# Mutations in a minibinder against bacterial dihydrofolate reductase

The binder, a 78-residue helical protein, covered a surface of bacterial dihydrofolate reductase formed by short helical stretches and neighbouring loops, where hydrophobic side chains lay among polar and charged ones. Nothing was measured in the laboratory: all structures and outcomes were computed.

Target sequence: MIASVFAMSENRVIGKDNQLPWHLPADLKFFKNLTTGHPIIMGRKTFESIGKPLPHRTSIIITRQAGYSPPNCIVLHDVPGAIQEALTINPNVFIIGGAEVLQQALPFIDTMYLTLIHAHFEGDTFYPEIDPAQWQEVSRQNFEADEKNLYPYSFIKLQKSPGLH

Starting binder: SNRAILNQIREAYDSGEEGADDIALLLLQFVQSANNPELKEAKEDFVERYAKLSNSEEAERAELRKFIDELDEILRSQ

The two are predicted to dock like this:
Amino acid sequence: MIASVFAMSENRVIGKDNQLPWHLPADLKFFKNLTTGHPIIMGRKTFESIGKPLPHRTSIIITRQAGYSPPNCIVLHDVPGAIQEALTINPNVFIIGGAEVLQQALPFIDTMYLTLIHAHFEGDTFYPEIDPAQWQEVSRQNFEADEKNLYPYSFIKLQKSPGLH
Amino acid sequence: SNRAILNQIREAYDSGEEGADDIALLLLQFVQSANNPELKEAKEDFVERYAKLSNSEEAERAELRKFIDELDEILRSQ
Repeated sequence: MIASVFAMSENRVIGKDNQLPWHLPADLKFFKNLTTGHPIIMGRKTFESIGKPLPHRTSIIITRQAGYSPPNCIVLHDVPGAIQEALTINPNVFIIGGAEVLQQALPFIDTMYLTLIHAHFEGDTFYPEIDPAQWQEVSRQNFEADEKNLYPYSFIKLQKSPGLH
Repeated sequence: SNRAILNQIREAYDSGEEGADDIALLLLQFVQSANNPELKEAKEDFVERYAKLSNSEEAERAELRKFIDELDEILRSQ
């Protein structure tokens, strides 16, 4: 399984000025439960926003920066190479961001773990429109806003539809 | 509010039930959503210190406590 893991608004915003328009702790818990024990693929800026490798996951960083070698990480130069390396470690691999890496991964993924925030936000970074002829919703869990999660949200799993032929 | 969110994260930290990595991600997500330049500056300084720490839960939690206190002081001054 080669999966993307990301959150977006109803108008497909995934970011604004390298920031998130929302605070959603439930999404972080879902992310941890989903990715623990597996390789996670991310861009350099996403890694540097965290500062350390996340525990119990193999961190694979995509960058063209020469000599970039943070401790306890694998560094590669492109998405296909990162996916190939991740698959040598575990059959289940996750692409977690940023936006450029998520978009470059689209031809290779068979699964999406999408957190849909049920609100509209202003943003400068968007996820591409998801074609329902190519992607089938296989599960959905709906949640109301609460004291810690200020927007209603859903955890949605999509799988690539098999060809009709 | 930003103060309410930070108080919730402090409560999660004080409970001891969340790991240091979980508290770190909550704080980073909070600052990313807070739309506050002083919090962003404090986050950049924190991430630099945090990246250099040994992989000790005690050392990481001590640094997280300092970061929470720094964010709280910024919000109180505004």

Each step was made on, and compared with, the best design so far.

## Step 1: K40H

K40H was predicted to leave binding essentially unchanged and was not kept. Lysine and histidine on binder helix 3 both only grazed target Q19, so there was probably little to lose.

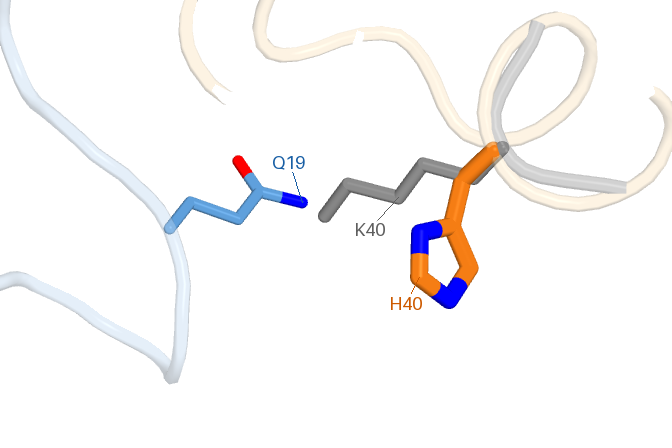
K40H beside target Q19, with the old side chain gray, the new one orange and target residues blue. Dashes in these pictures mark polar contacts in a single prediction; only those that persist from model to model count as bonds in the text.

## Step 2: L26G+F30L+V47Q

With L26G+F30L+V47Q, the binder was predicted to hold the target far less firmly, and no reliable pose emerged. On helix 2, L26 had packed against target P25 and L28, whereas F30 and helix 3's V47 had made only marginal contact. Glycine removes that packing and can destabilize a helix, a plausible but unisolated cause.

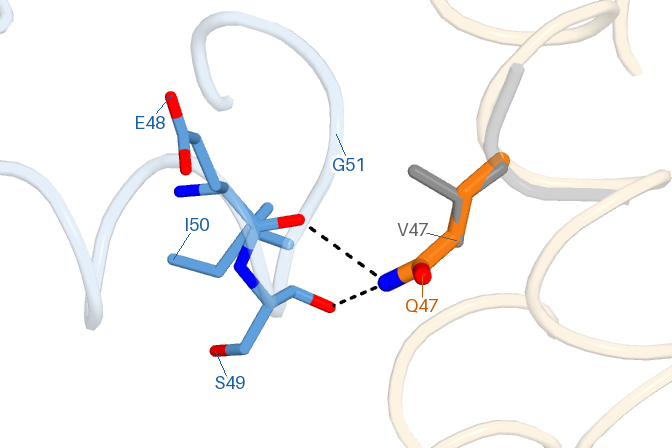
V47Q near target E48, S49, I50 and G51.

## Step 3: Q32V+N35Y+L53Y

Q32V+N35Y+L53Y was judged worse for predicted binding. V32 on helix 2 gained packing against target Q19 and L20, and loop residue Y35 against P21, while Y53 kept the backbone hydrogen bond to target K52. However, binder L28 lost target I50 and binder N55 lost its bond to K52, which may have outweighed the gains.

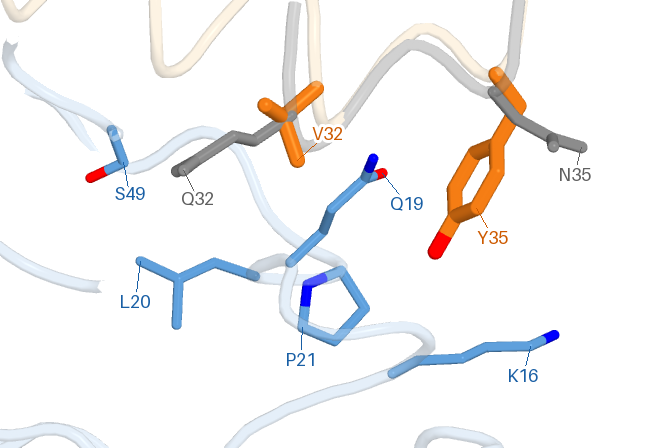
Q32V and N35Y near target Q19, L20 and P21.

## Step 4: D22G+L25I+L26E

Under D22G+L25I+L26E, modelled affinity dropped sharply, and the binder could not be placed with confidence. On helix 2, D22 had formed a salt bridge with target K32, L25 had packed against target I50 and L54, and L26 against target P25 and L28. Removing the bridge, reshaping one leucine and putting a charge against a hydrophobic patch could each have contributed.

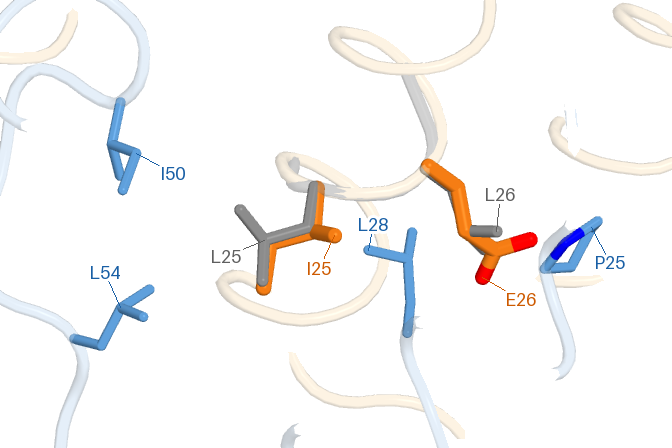
L25I and L26E, laid onto the earlier design's pose, near target P25, L28, I50 and L54.

## Step 5: A24N

A24N was predicted to benefit binding and was carried forward. Alanine on helix 2 had made no steady contact, whereas asparagine hydrogen-bonded to the backbone of target I50. Binder L25 also gained packing against target L28, and binder L28 and K43 engaged target S49, the lysine through a hydrogen bond to its backbone. The added amide may have seated the neighbouring residues more closely.

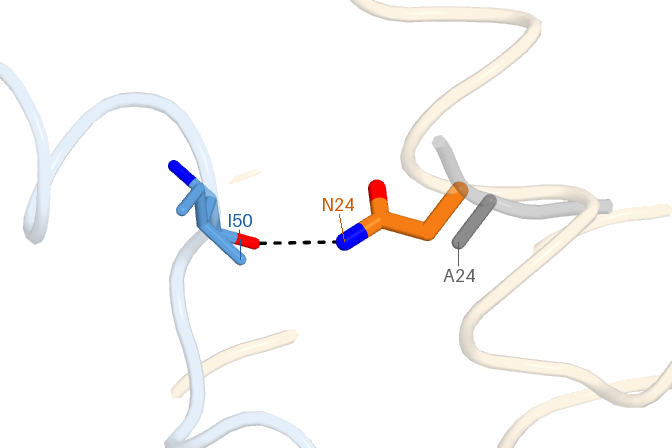
A24N beside target I50.

## Step 6: Y50Q

When Y50Q was introduced, predicted affinity fell steeply. Glutamine on helix 3 still packed against target K52, as tyrosine had. Yet binder D21 lost its salt bridge to target R57, N24 its bond to target I50, and L25 its packing against target L28. The aromatic ring therefore appeared to support the wider interface in a way the flexible amide could not.

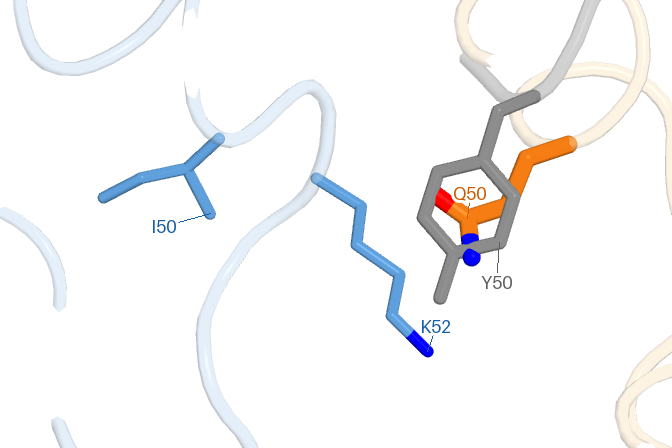
Y50Q near target I50 and K52.

## Step 7: L28F+F30N+V47L

L28F+F30N+V47L was expected to compromise binding severely. The pose shifted: binder residue 28 gave up packing against target S49 and I50 for a backbone hydrogen bond to Q19. N30 bonded to target H23 and the W22 backbone, and L47 remained marginal. Binder Q8, L26 and Q32 lost contacts with target K148, P25 and L20, respectively. The bulkier phenylalanine may have forced the shift, but it was not tested alone.

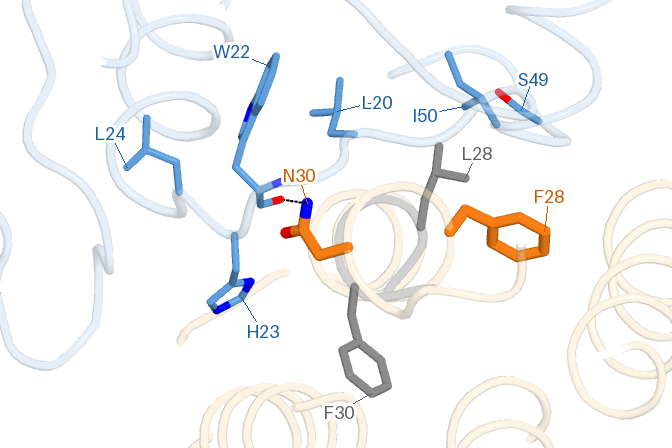
L28F and F30N near target W22, H23, S49 and I50.

## Step 8: L26Y+L28A+L53E

With L26Y+L28A+L53E, the modelled binder held the target less firmly. Y26 retained packing against target P25 and L28, and E53 the backbone bond to K52. A28, however, left target I50 and only brushed S49, and binder L25, A51 and E60 also lost packing. New backbone bonds to target K52 and packing against L20 apparently did not compensate.

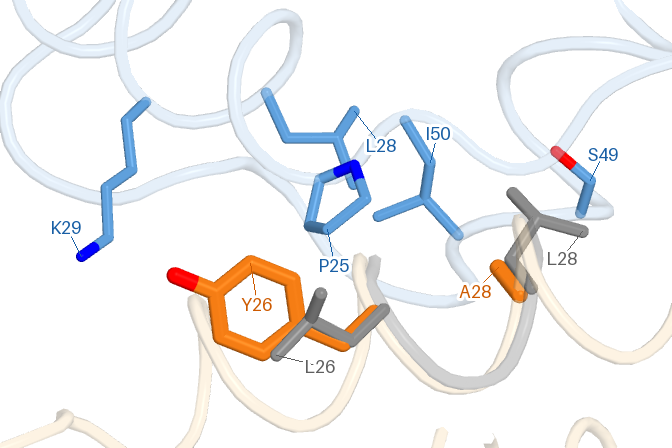
L26Y and L28A near target P25, L28, S49 and I50.

## Step 9: Q29F+N35S+N55E

Q29F+N35S+N55E was rated far worse for predicted binding and gave no dependable pose. Q29 on helix 2 had hydrogen-bonded to target H23 and the L24 backbone while packing against both residues and target L28. In the binder's loops, N35 had only skimmed target Q19, and N55 had bonded to K52. Phenylalanine cannot replace glutamine's hydrogen bonds, making Q29F the likeliest, though unproven, cause.

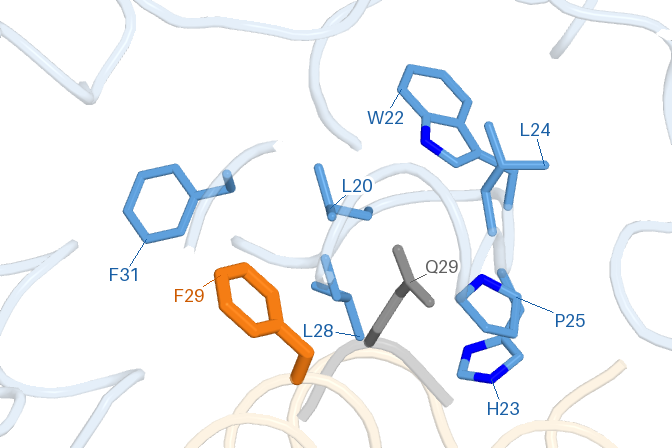
Q29F near target H23, L24 and L28.

## Step 10: L28E+L53T+E60P

Under L28E+L53T+E60P, computed affinity moved far downward. E28 hydrogen-bonded to target S49 but no longer packed against I50. T53 bonded to target K52, while P60 lost the salt bridge to that lysine, and binder Q32 lost its backbone bond to target L20. A charge beside hydrophobic I50 and a proline in helix 4 were both plausible liabilities.

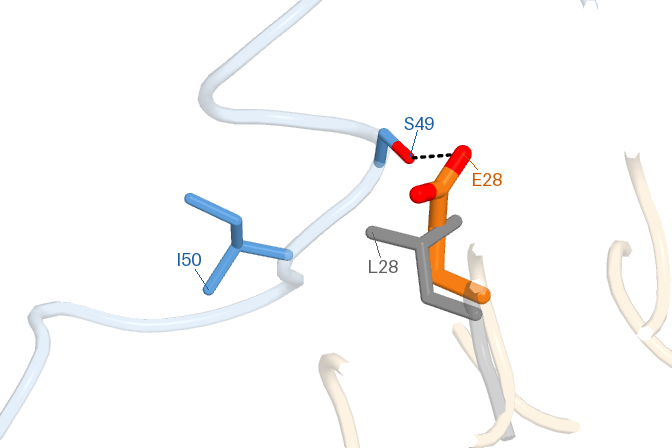
L28E beside target S49 and I50.

## Step 11: K40Q+K43R+V47I

K40Q+K43R+V47I was predicted to benefit binding, and all three helix 3 mutations were carried forward. Q40 only grazed target Q19, and R43 preserved lysine's hydrogen bond to the S49 backbone. I47, one carbon larger than valine, turned marginal contact into packing against target I50 and G51. This was the clearest structural change, although no mutation could be credited alone.

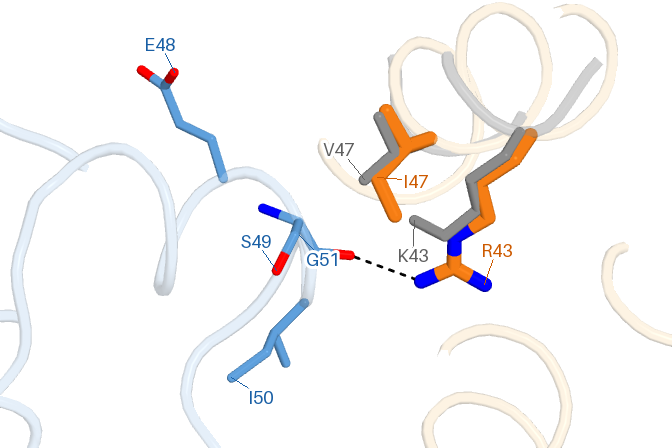
V47I and K43R near target E48, S49, I50 and G51.

## Step 12: E60Q

When E60Q was introduced, predicted affinity held, and the mutation was not kept. Glutamine on helix 4 still packed against target K52, but the salt bridge and binder N55's hydrogen bond to that lysine disappeared. Both thus seemed dispensable, perhaps because water competes for such polar groups.

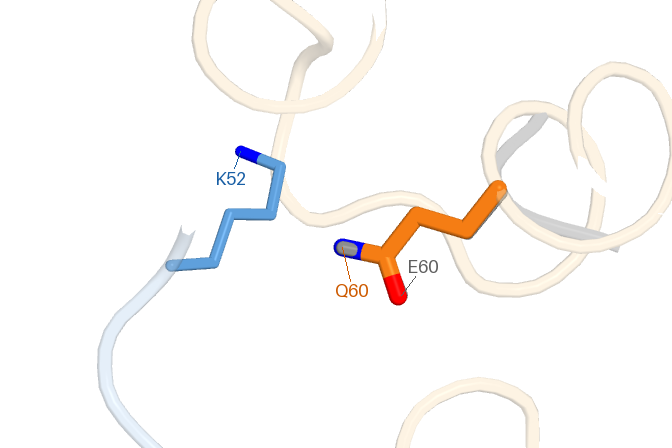
E60Q beside target K52.

## Step 13: A51V

A51V was expected to leave binding about the same and was not retained. Valine on helix 3 packed against target G51 as alanine had, while binder I47 lost its packing against target I50 and G51. The contacts did not explain why this loss had no evident cost, which cautioned against crediting I47 alone in step 11.

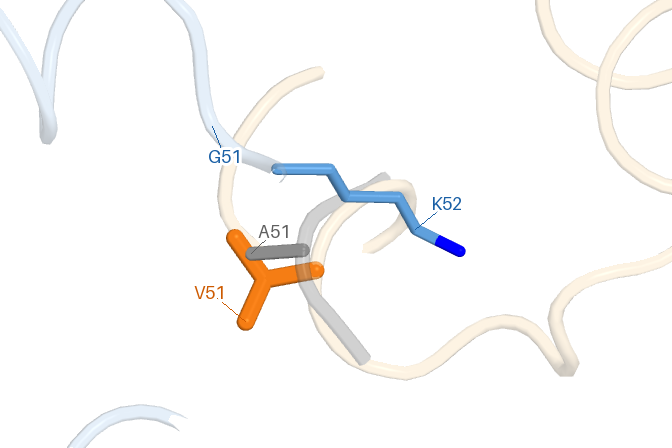
A51V near target G51 and K52.

## Step 14: R43D

With R43D, the binder was predicted to hold the target less firmly. Arginine on helix 3 had hydrogen-bonded to the backbone of target S49, whereas aspartate made no steady contact. Lysine and arginine are both long enough to reach and can donate to a backbone carbonyl, which probably explained why the short, acidic residue fared worse.

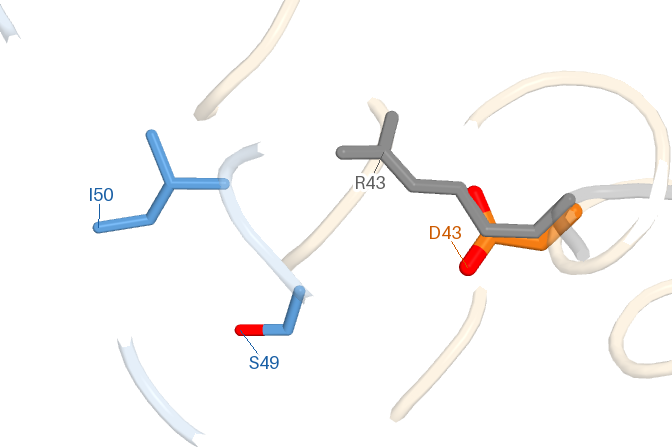
R43D near target S49 and I50.

## Step 15: Q8Y+D21Y+N24L

Q8Y+D21Y+N24L was judged far worse for predicted binding. Y8 on helix 1 packed against target P25 and K148 but lost the hydrogen bond to the E147 backbone. Y21 on helix 2 packed against target L54 and P55 but lost the R57 salt bridge, and L24 could not bond to the I50 backbone. Binder L25, L28 and Q32 also lost packing. Added hydrophobic bulk apparently could not replace these polar anchors.

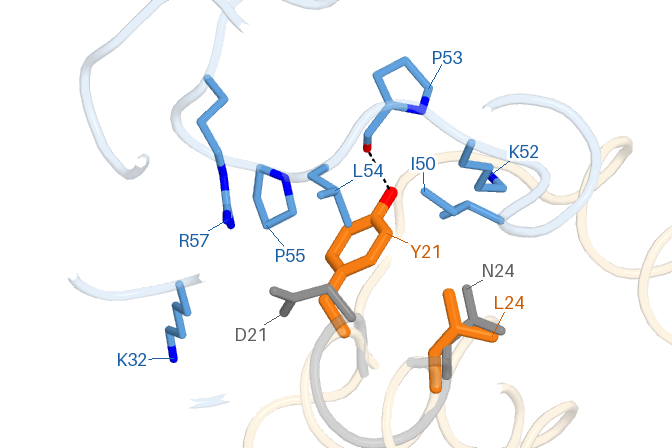
D21Y and N24L near target I50, L54, P55 and R57.

## What the target wants from a binder

The best design, from step 11, carried A24N+K40Q+K43R+V47I. It was predicted to bind far better than the starting binder, with a confidently modelled interface.

Final binder: SNRAILNQIREAYDSGEEGADDINLLLLQFVQSANNPELQEAREDFIERYAKLSNSEEAERAELRKFIDELDEILRSQ

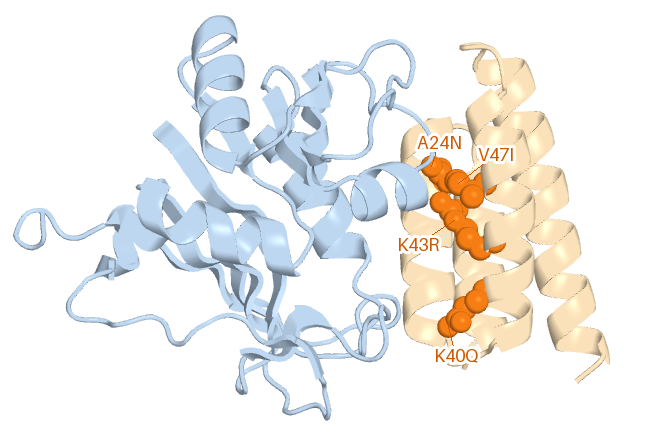
The final complex, with the target pale blue, the binder pale orange and side chains that differ from the start as orange spheres.

Single mutations gave the firmest guidance. The predictions favored asparagine at binder position 24 for the target I50 backbone, a long basic residue at 43 for the S49 backbone, and tyrosine at 50 against target K52. Binder positions 40, 51 and 60 tolerated the single substitutions tried.

Combined mutations gave more tentative support to leucines at binder positions 25, 26 and 28, covering target P25, L28, I50 and L54, and to isoleucine at 47. They also favored keeping the polar anchors: binder Q29 for target H23 and L24, Q8 for E147, D21 for R57 and D22 for K32.

The predictions argued against glycine, proline or acidic residues in place of helical packing residues, against resizing binder L28, and against trading polar anchors for hydrophobic bulk. New contacts did not help designs that also gave up their hold on target I50.